Mutating a nanobody against a Lentzea N-acetyltransferase

The target is an N-acetyltransferase from Lentzea, possibly one domain of the full protein. The site spans its N-terminal strand, the adjoining loops and one face of a helix.

Target sequence: MGFMRITNNEAESRYEAHEDDELVGFLDYRRVGESVLLVHTESLREGRGIGSKLAEFALHDLENDKVTVTCPFVKRYLEKHPDPRVTVR

Starting nanobody: QVQLQESGGGLVQAGGSLRLSCAASAAISKFYQIGWYRQAPGKERAAAAAAGPYLGDQAADSVKGRFTISRDNAKNTVYLQMNSLKPEDTAVYYCAAQYTGRGDLDYWGQGTQVTVSS

The predicted pose of the binder on its target:
């Protein structure tokens, strides 16, 4: 298992997970005013929990932002890991 | 601005142990990741070990079972315990941290030399 890092790529408006400098997943978002919409999650390596790690990281990074979730993956994540700060649509 | 200060490097015989320390000027519980990177002569800087609340403890395959990362939140200090040292572990070891989600490794220390003699 490689050395994983997650960063916010603001230029591409997505959180990115890299493993040994190879992109292995991302979580697309959209900023609208003071709100952030979590729109799409993609894992490029299945069975590794990358999407869940991206969701957890993003929700922490955005703890001082108003967050709305439209992404189906993050909706399912929140069913198992409730976060009352977040609006689900 | 966060400052990171390494200490604990030196010369040690193969098979020996060292403990590196990284003192941070900010609460380490707030970092996304903090860890140790090393650069051997003529090589690129590479990750050795890291810790953080989201990705957990990680170690490079070349040091797994020999290096252990730990944290003391009260002292704002991260440690790297290096056991069973080999000559190929000779490098400058840097403490580095991801303090914001927007930066990869936002802050770096000056480095501490570790030299492992055969």
């Amino acid at each position: 298992m490689g050395f994983m890092r997650i960063t916010n790529n603001e230029a591409e408006s997505r959180y990115e997970a890299h493993e040994d400098d190879e992109l292995v997943g991302f979580l697309d978002y959209r900023r609208v005013g003071e709100s952030v919409l979590l729109v799409h999650t993609e894992s490029l390596r299945e069975g590794r929990g990358i999407g869940s790690k991206l969701a957890e990281f993003a929700l922490h990074d955005l703890e001082n932002d108003k967050v709305t979730v439209t992404c189906p993956f993050v909706k399912r994540y929140l069913e198992k890991h409730p976060d009352p700060r977040v609006t689900v649509r | 601005q966060v400052q990171l200060q390494e200490s604990g490097g030196g010369l040690v015989q193969a098979g020996g142990s060292l403990r590196l320390s990284c003192a941070a000027s900010a609460a380490i519980s707030k970092f996304y990741q903090i860890g140790w990177y090393r650069q051997a002569p003529g090589k690129e800087r590479a990750a050795a070990a890291a810790a953080g609340p989201y990705l957990g403890d990680q170690a490079a395959d070349s040091v797994k079972g020999r290096f252990t990362i730990s944290r003391d939140n009260a002292k704002n200090t991260v440690y790297l315990q290096m056991n069973s040292l080999k000559p190929e572990d000779t490098a400058v070891y840097y403490c580095a941290a991801q303090y914001t989600g927007r930066g990869d490794l936002d802050y770096w220390g000056q480095g501490t030399q570790v030299t492992v003699s055969s």

All structures and binding effects here are inferred by computation, and none is measured. Numbering is sequential along each chain, with no antibody scheme. Each step mutates the nanobody's parent sequence, the best design so far, and is compared with it.

Problem 1. What does Q98L in CDR3 do?

Solution. It is predicted to weaken binding, so the parent sequence stays. Gln98 hydrogen-bonds to the backbone of target Ile6. Leucine's side chain cannot, which may explain why the variant has no reliable placement.

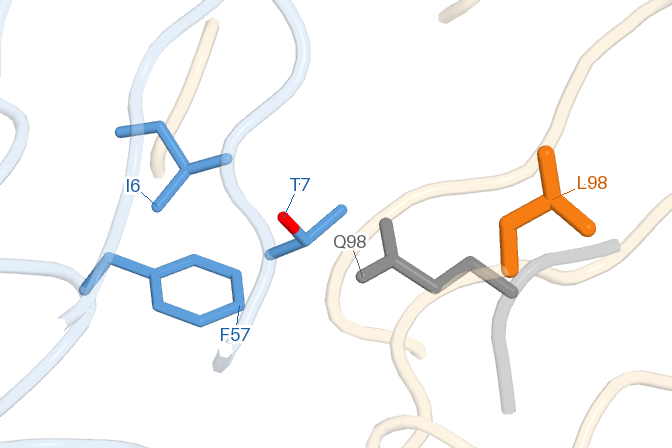
Q98L with target Ile6, Thr7 and Phe57; in the close-ups, old side chains are gray, new ones orange and target residues blue. Here and below, any dashes link polar atoms that lie close in one sampled model; the text goes by what most predictions agree on, which may be fewer bonds.

Problem 2. How does Q33I/Y54E, spanning CDR1 and CDR2, fare?

Solution. The pair comes out behind in the prediction and is dropped. Gln33 only grazes target Met4 and Arg5, while Tyr54 rests against Glu56, Phe57 and His60 on the helix, hydrogen-bonding to His60. The variant's position is uncertain, and neither mutation can be singled out.

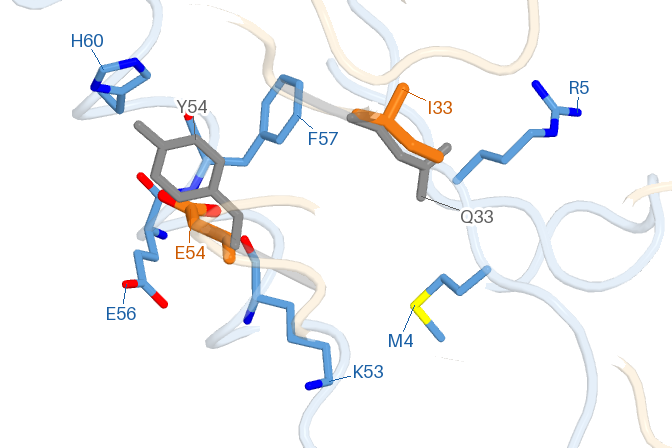
Q33I/Y54E, laid onto the parent's pose, with target Met4, Arg5, Glu56, Phe57 and His60.

Problem 3. What about Y54I alone?

Solution. Predicted affinity is far higher, and Y54I joins the parent sequence. Ile54 keeps contact with target Glu56 and Phe57, gives up His60 and reaches Lys53. A compact side chain may sit more easily against this helix, though the contacts alone do not explain so large a gain.

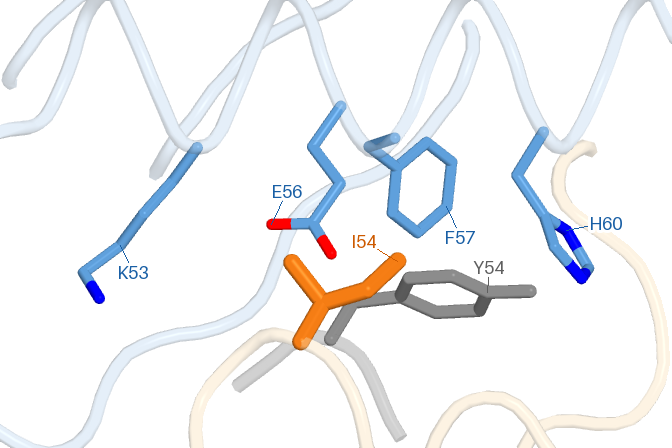
Y54I with target Lys53, Glu56, Phe57 and His60.

Problem 4. What follows from Q58Y in CDR2?

Solution. The variant is expected to be a much weaker binder and is discarded. Gln58 lies against target Phe3 and Met4 and hydrogen-bonds to the Met4 backbone. A rigid ring probably cannot reproduce that amide's fit, and no dependable complex emerges.

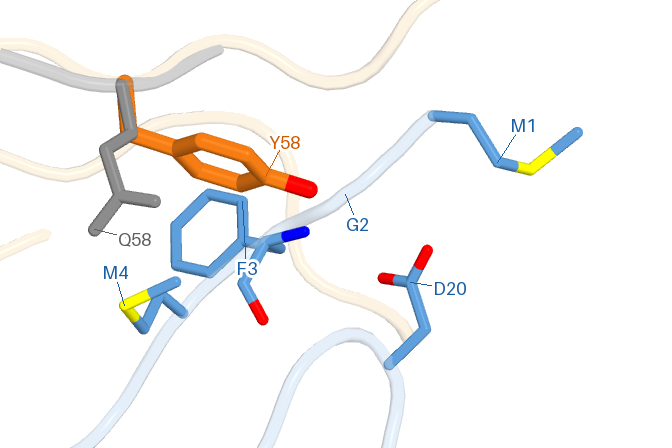
Q58Y, laid onto the parent's pose, with target Phe3 and Met4 among its neighbours.

Problem 5. How does Q33Y in CDR1 compare?

Solution. Predicted affinity is about the same, so Gln33 remains. In this parent it hydrogen-bonds to the backbone of target Met4, whereas tyrosine leans on Arg5. Nanobody Ala60 and Leu105 gain contact with target Phe3 and Arg5 respectively, while Gln58 loses its packing with Met4. These changes seem to cancel.

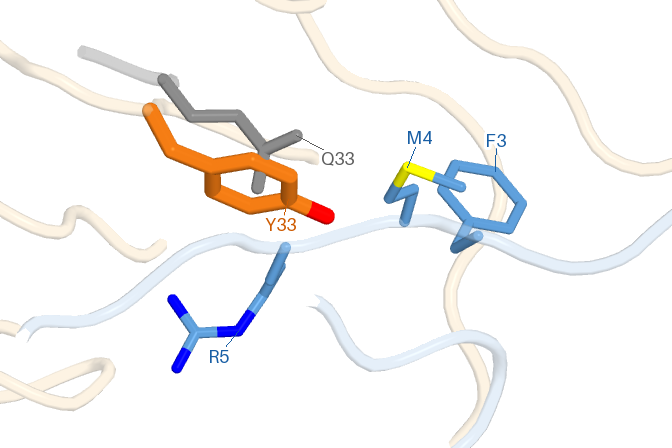
Q33Y with target Phe3, Met4 and Arg5.

Problem 6. What is the effect of R102E in CDR3?

Solution. It comes out roughly level in the prediction and is not adopted. Both side chains touch target Glu10, and glutamate brings a like charge close to it. Tolerance of this reversal suggests that charge matters little here.

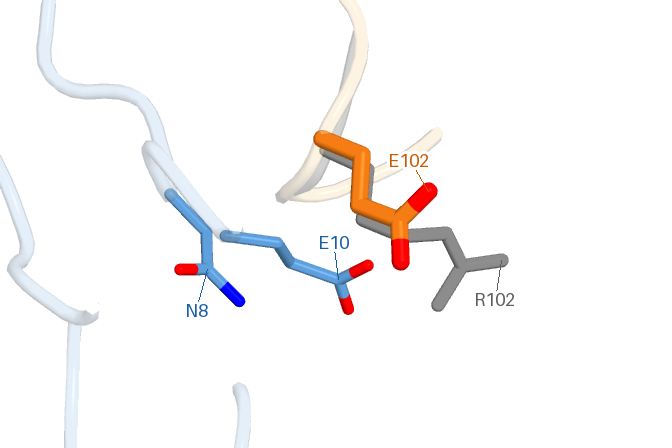
R102E with target Asn8 and Glu10.

Problem 7. What happens with A50G/L55P in CDR2?

Solution. The pair is predicted to weaken binding greatly and is rejected. Ala50 touches target Phe3, and Leu55 nestles among Met4, Arg5, Ile6 and Lys53. Glycine removes a methyl group, while proline shortens the side chain's reach and constrains the backbone. Either could explain why the variant cannot be placed reliably.

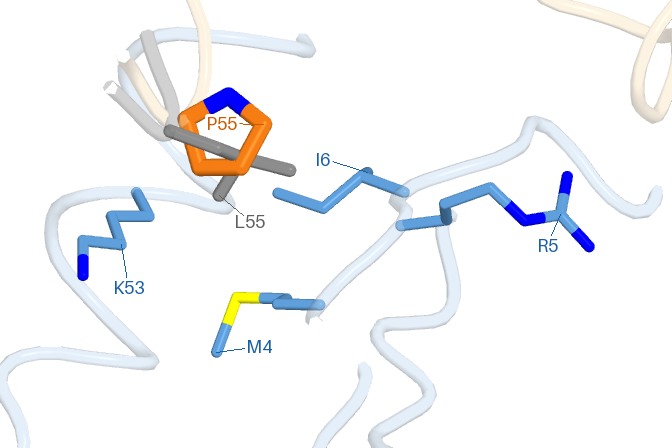
L55P with target Met4, Arg5, Ile6 and Lys53.

Problem 8. How does Q58K perform?

Solution. It falls far behind in the prediction, leaving Gln58 in place. Lysine can donate hydrogen bonds, but it is longer and charged, and the model finds no convincing arrangement. With Q58Y, this suggests that target Phe3 and the Met4 backbone suit glutamine's size and neutral amide.

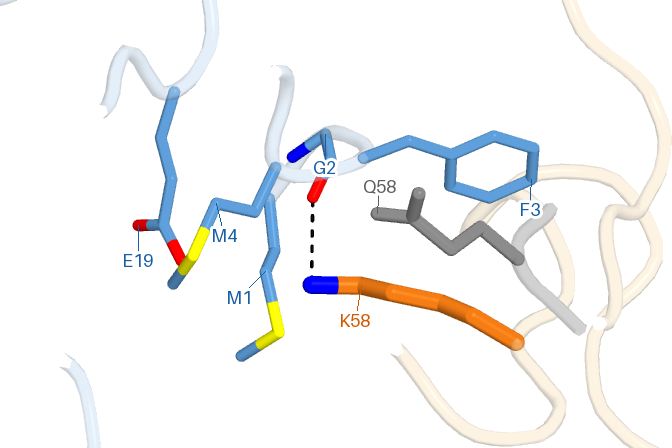
Q58K with target Met1, Gly2, Phe3, Met4 and Glu19.

Problem 9. What does I54E/G101S, in CDR2 and CDR3, do?

Solution. Predicted affinity is higher, and both mutations enter the parent sequence. Glu54 trades contact with target Lys53 for a hydrogen bond to His60, still touching Glu56 and Phe57. Ser101 keeps glycine's backbone hydrogen bond with target Asn8, and adds packing with Phe57 and Asp61 and a hydrogen bond to Asp61. Either may supply the gain. Glu54 also appeared in step 2, so its value may depend on its companions.

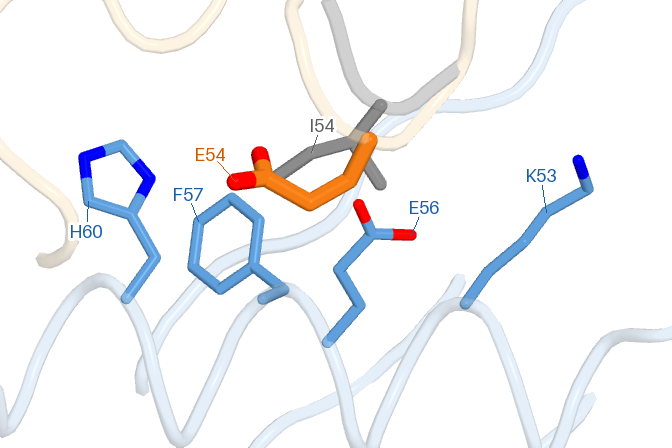
I54E with target Lys53, Glu56, Phe57 and His60.

Problem 10. What comes of Y32L in CDR1?

Solution. A much weaker binder is expected, so Tyr32 stays. Its ring covers target Phe57, His60 and Asp61, and it hydrogen-bonds to Asp61. Leucine retains only Phe57, apparently lacking the reach and the hydroxyl. Nanobody Gln58 and Ser101 also lose their packing with Met4 and Asp61 respectively.

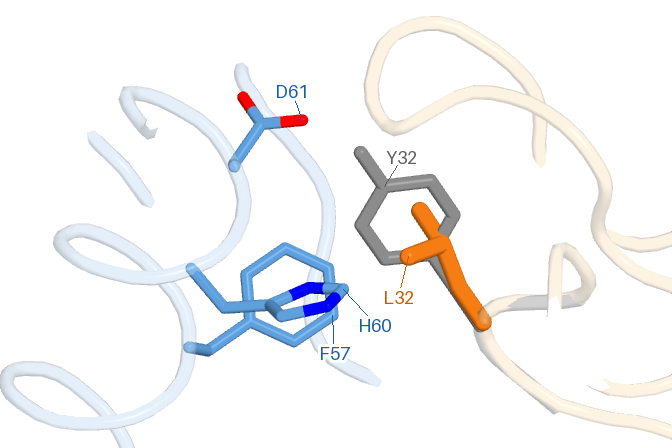
Y32L with target Phe57, His60 and Asp61.

Problem 11. How does E54L/A59K in CDR2 fare?

Solution. Predicted affinity is lower, and the pair is set aside. Leu54 touches the same target residues as glutamate but cannot hydrogen-bond to His60. Position 59 only brushes target Phe3, before and after. The lost bond might matter, but Ile54 did well without it, and Lys59 could be responsible.

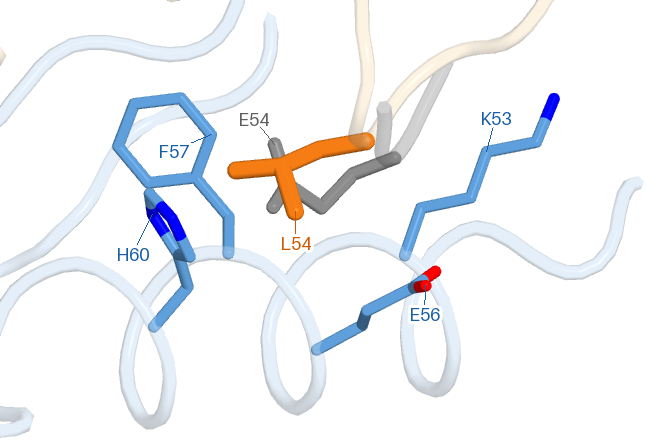
E54L with target Lys53, Glu56, Phe57 and His60.

Problem 12. What does S101H do?

Solution. It is predicted to weaken binding sharply and is not kept. Ser101 sits among target Asn8, Phe57 and Asp61, hydrogen-bonding to both polar residues. A ring probably crowds this spot, and the variant's placement becomes uncertain.

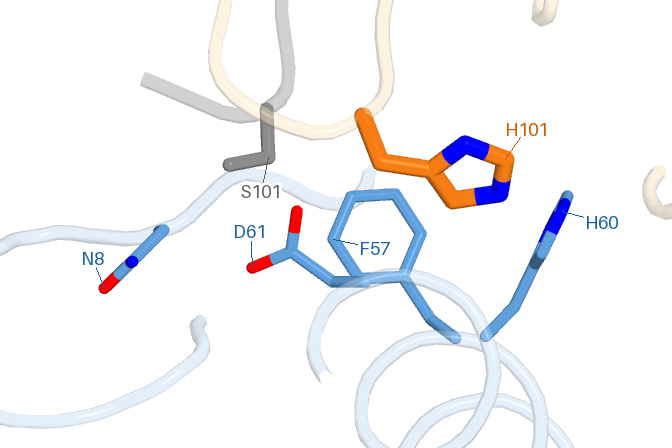
S101H with target Asn8, Phe57, His60 and Asp61.

Problem 13. What about Q98N/G103T in CDR3?

Solution. This pair comes out far behind in the prediction and is dropped, with no trustworthy model of the complex. Asparagine may be too short for Gln98's hydrogen bond to the backbone of target Ile6. Gly103 hardly meets target Thr7, but branched threonine could distort the loop. The two effects cannot be separated.

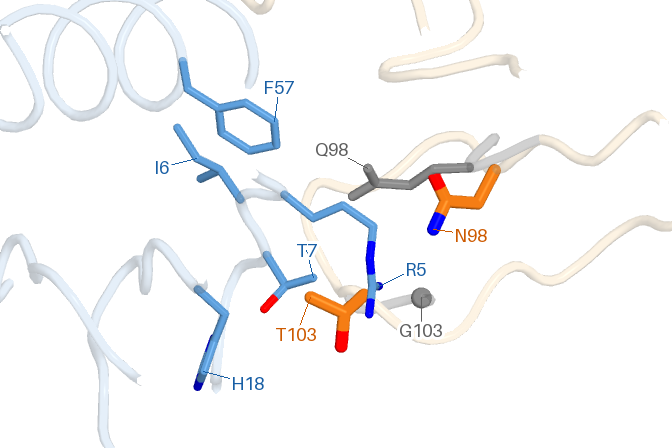
Q98N/G103T, laid onto the parent's pose, with target Arg5, Ile6, Thr7, His18 and Phe57.

Problem 14. How does S101Y compare?

Solution. Predicted affinity is far lower, so Ser101 remains. Tyrosine also has a hydroxyl, but on a large ring, and the variant finds no clear position. As with histidine, the space among target Asn8, Phe57 and Asp61 appears too small.

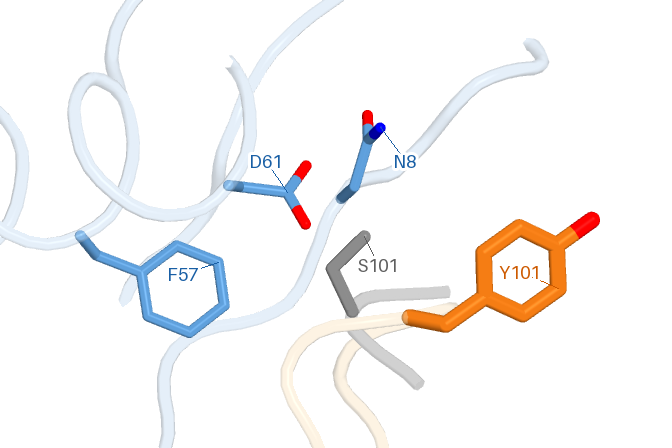
S101Y with target Asn8, Phe57 and Asp61.

Problem 15. What is the effect of A59G?

Solution. The variant is expected to be a weaker binder, and Ala59 is retained. Both residues only skim target Phe3, and nanobody Ala60 even gains contact with it. The contacts do not explain the loss, though glycine may loosen the backbone.

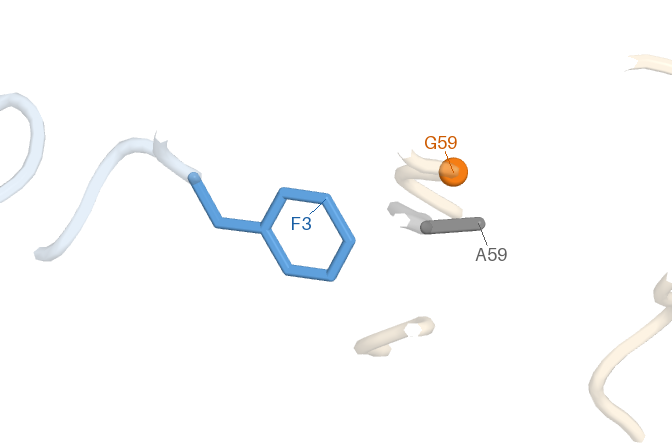
A59G with target Phe3.

Problem 16. What follows from D104Y in CDR3?

Solution. It is predicted to strengthen binding greatly and is carried forward. Asp104 forms a salt bridge with target Arg5, whereas Tyr104 lies against that arginine. An aromatic ring can cover arginine's chain and flat guanidinium group, which may be worth more than a salt bridge competing with water.

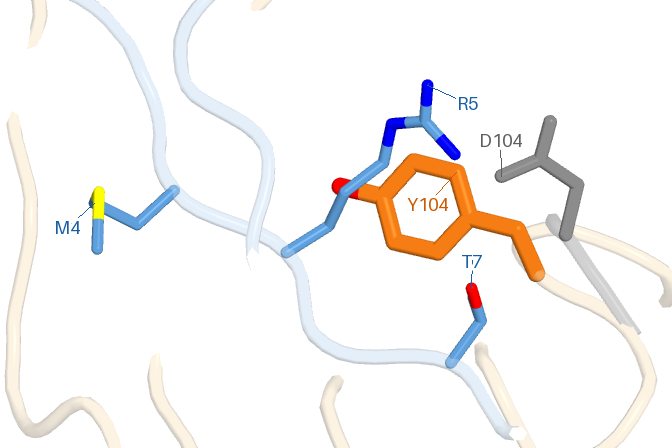
D104Y with target Met4, Arg5 and Thr7.

The best design carries Y54E/G101S/D104Y. It comes out far ahead of the starting nanobody in the prediction, and its interface is modelled with confidence.

Final nanobody: QVQLQESGGGLVQAGGSLRLSCAASAAISKFYQIGWYRQAPGKERAAAAAAGPELGDQAADSVKGRFTISRDNAKNTVYLQMNSLKPEDTAVYYCAAQYTSRGYLDYWGQGTQVTVSS

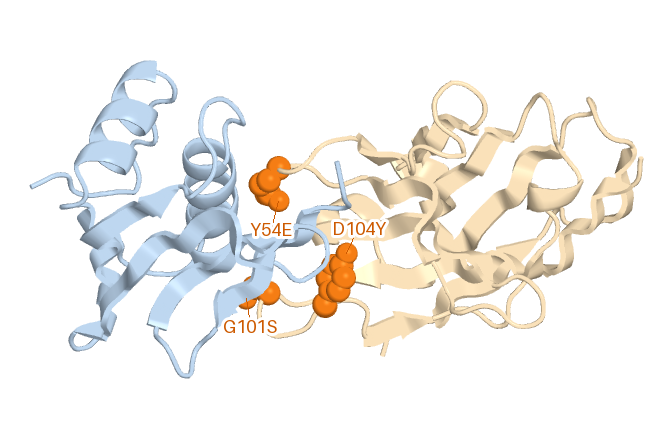
The final complex, with the target pale blue, the nanobody pale orange and side chains that differ from the start as orange spheres.

Along the target's N-terminal strand, the predictions favor glutamines at nanobody positions 58 and 98, hydrogen-bonding to the backbone of Met4 and Ile6. They also favor an aromatic Tyr104 against target Arg5, and keeping Leu55 beside the strand and Ala50 beside Phe3, although those two were only changed together.

On the helix, they favor Tyr32 across target Phe57, His60 and Asp61, and a small residue at 101, with serine able to bond to Asp61. Position 54 does better with isoleucine than tyrosine, and with glutamate when paired with Ser101. Position 33 tolerates tyrosine, and 102 either charge. The predictions argue against rings at 101, leucine at 32, glycine at 59 and replacing the glutamines at 58 and 98.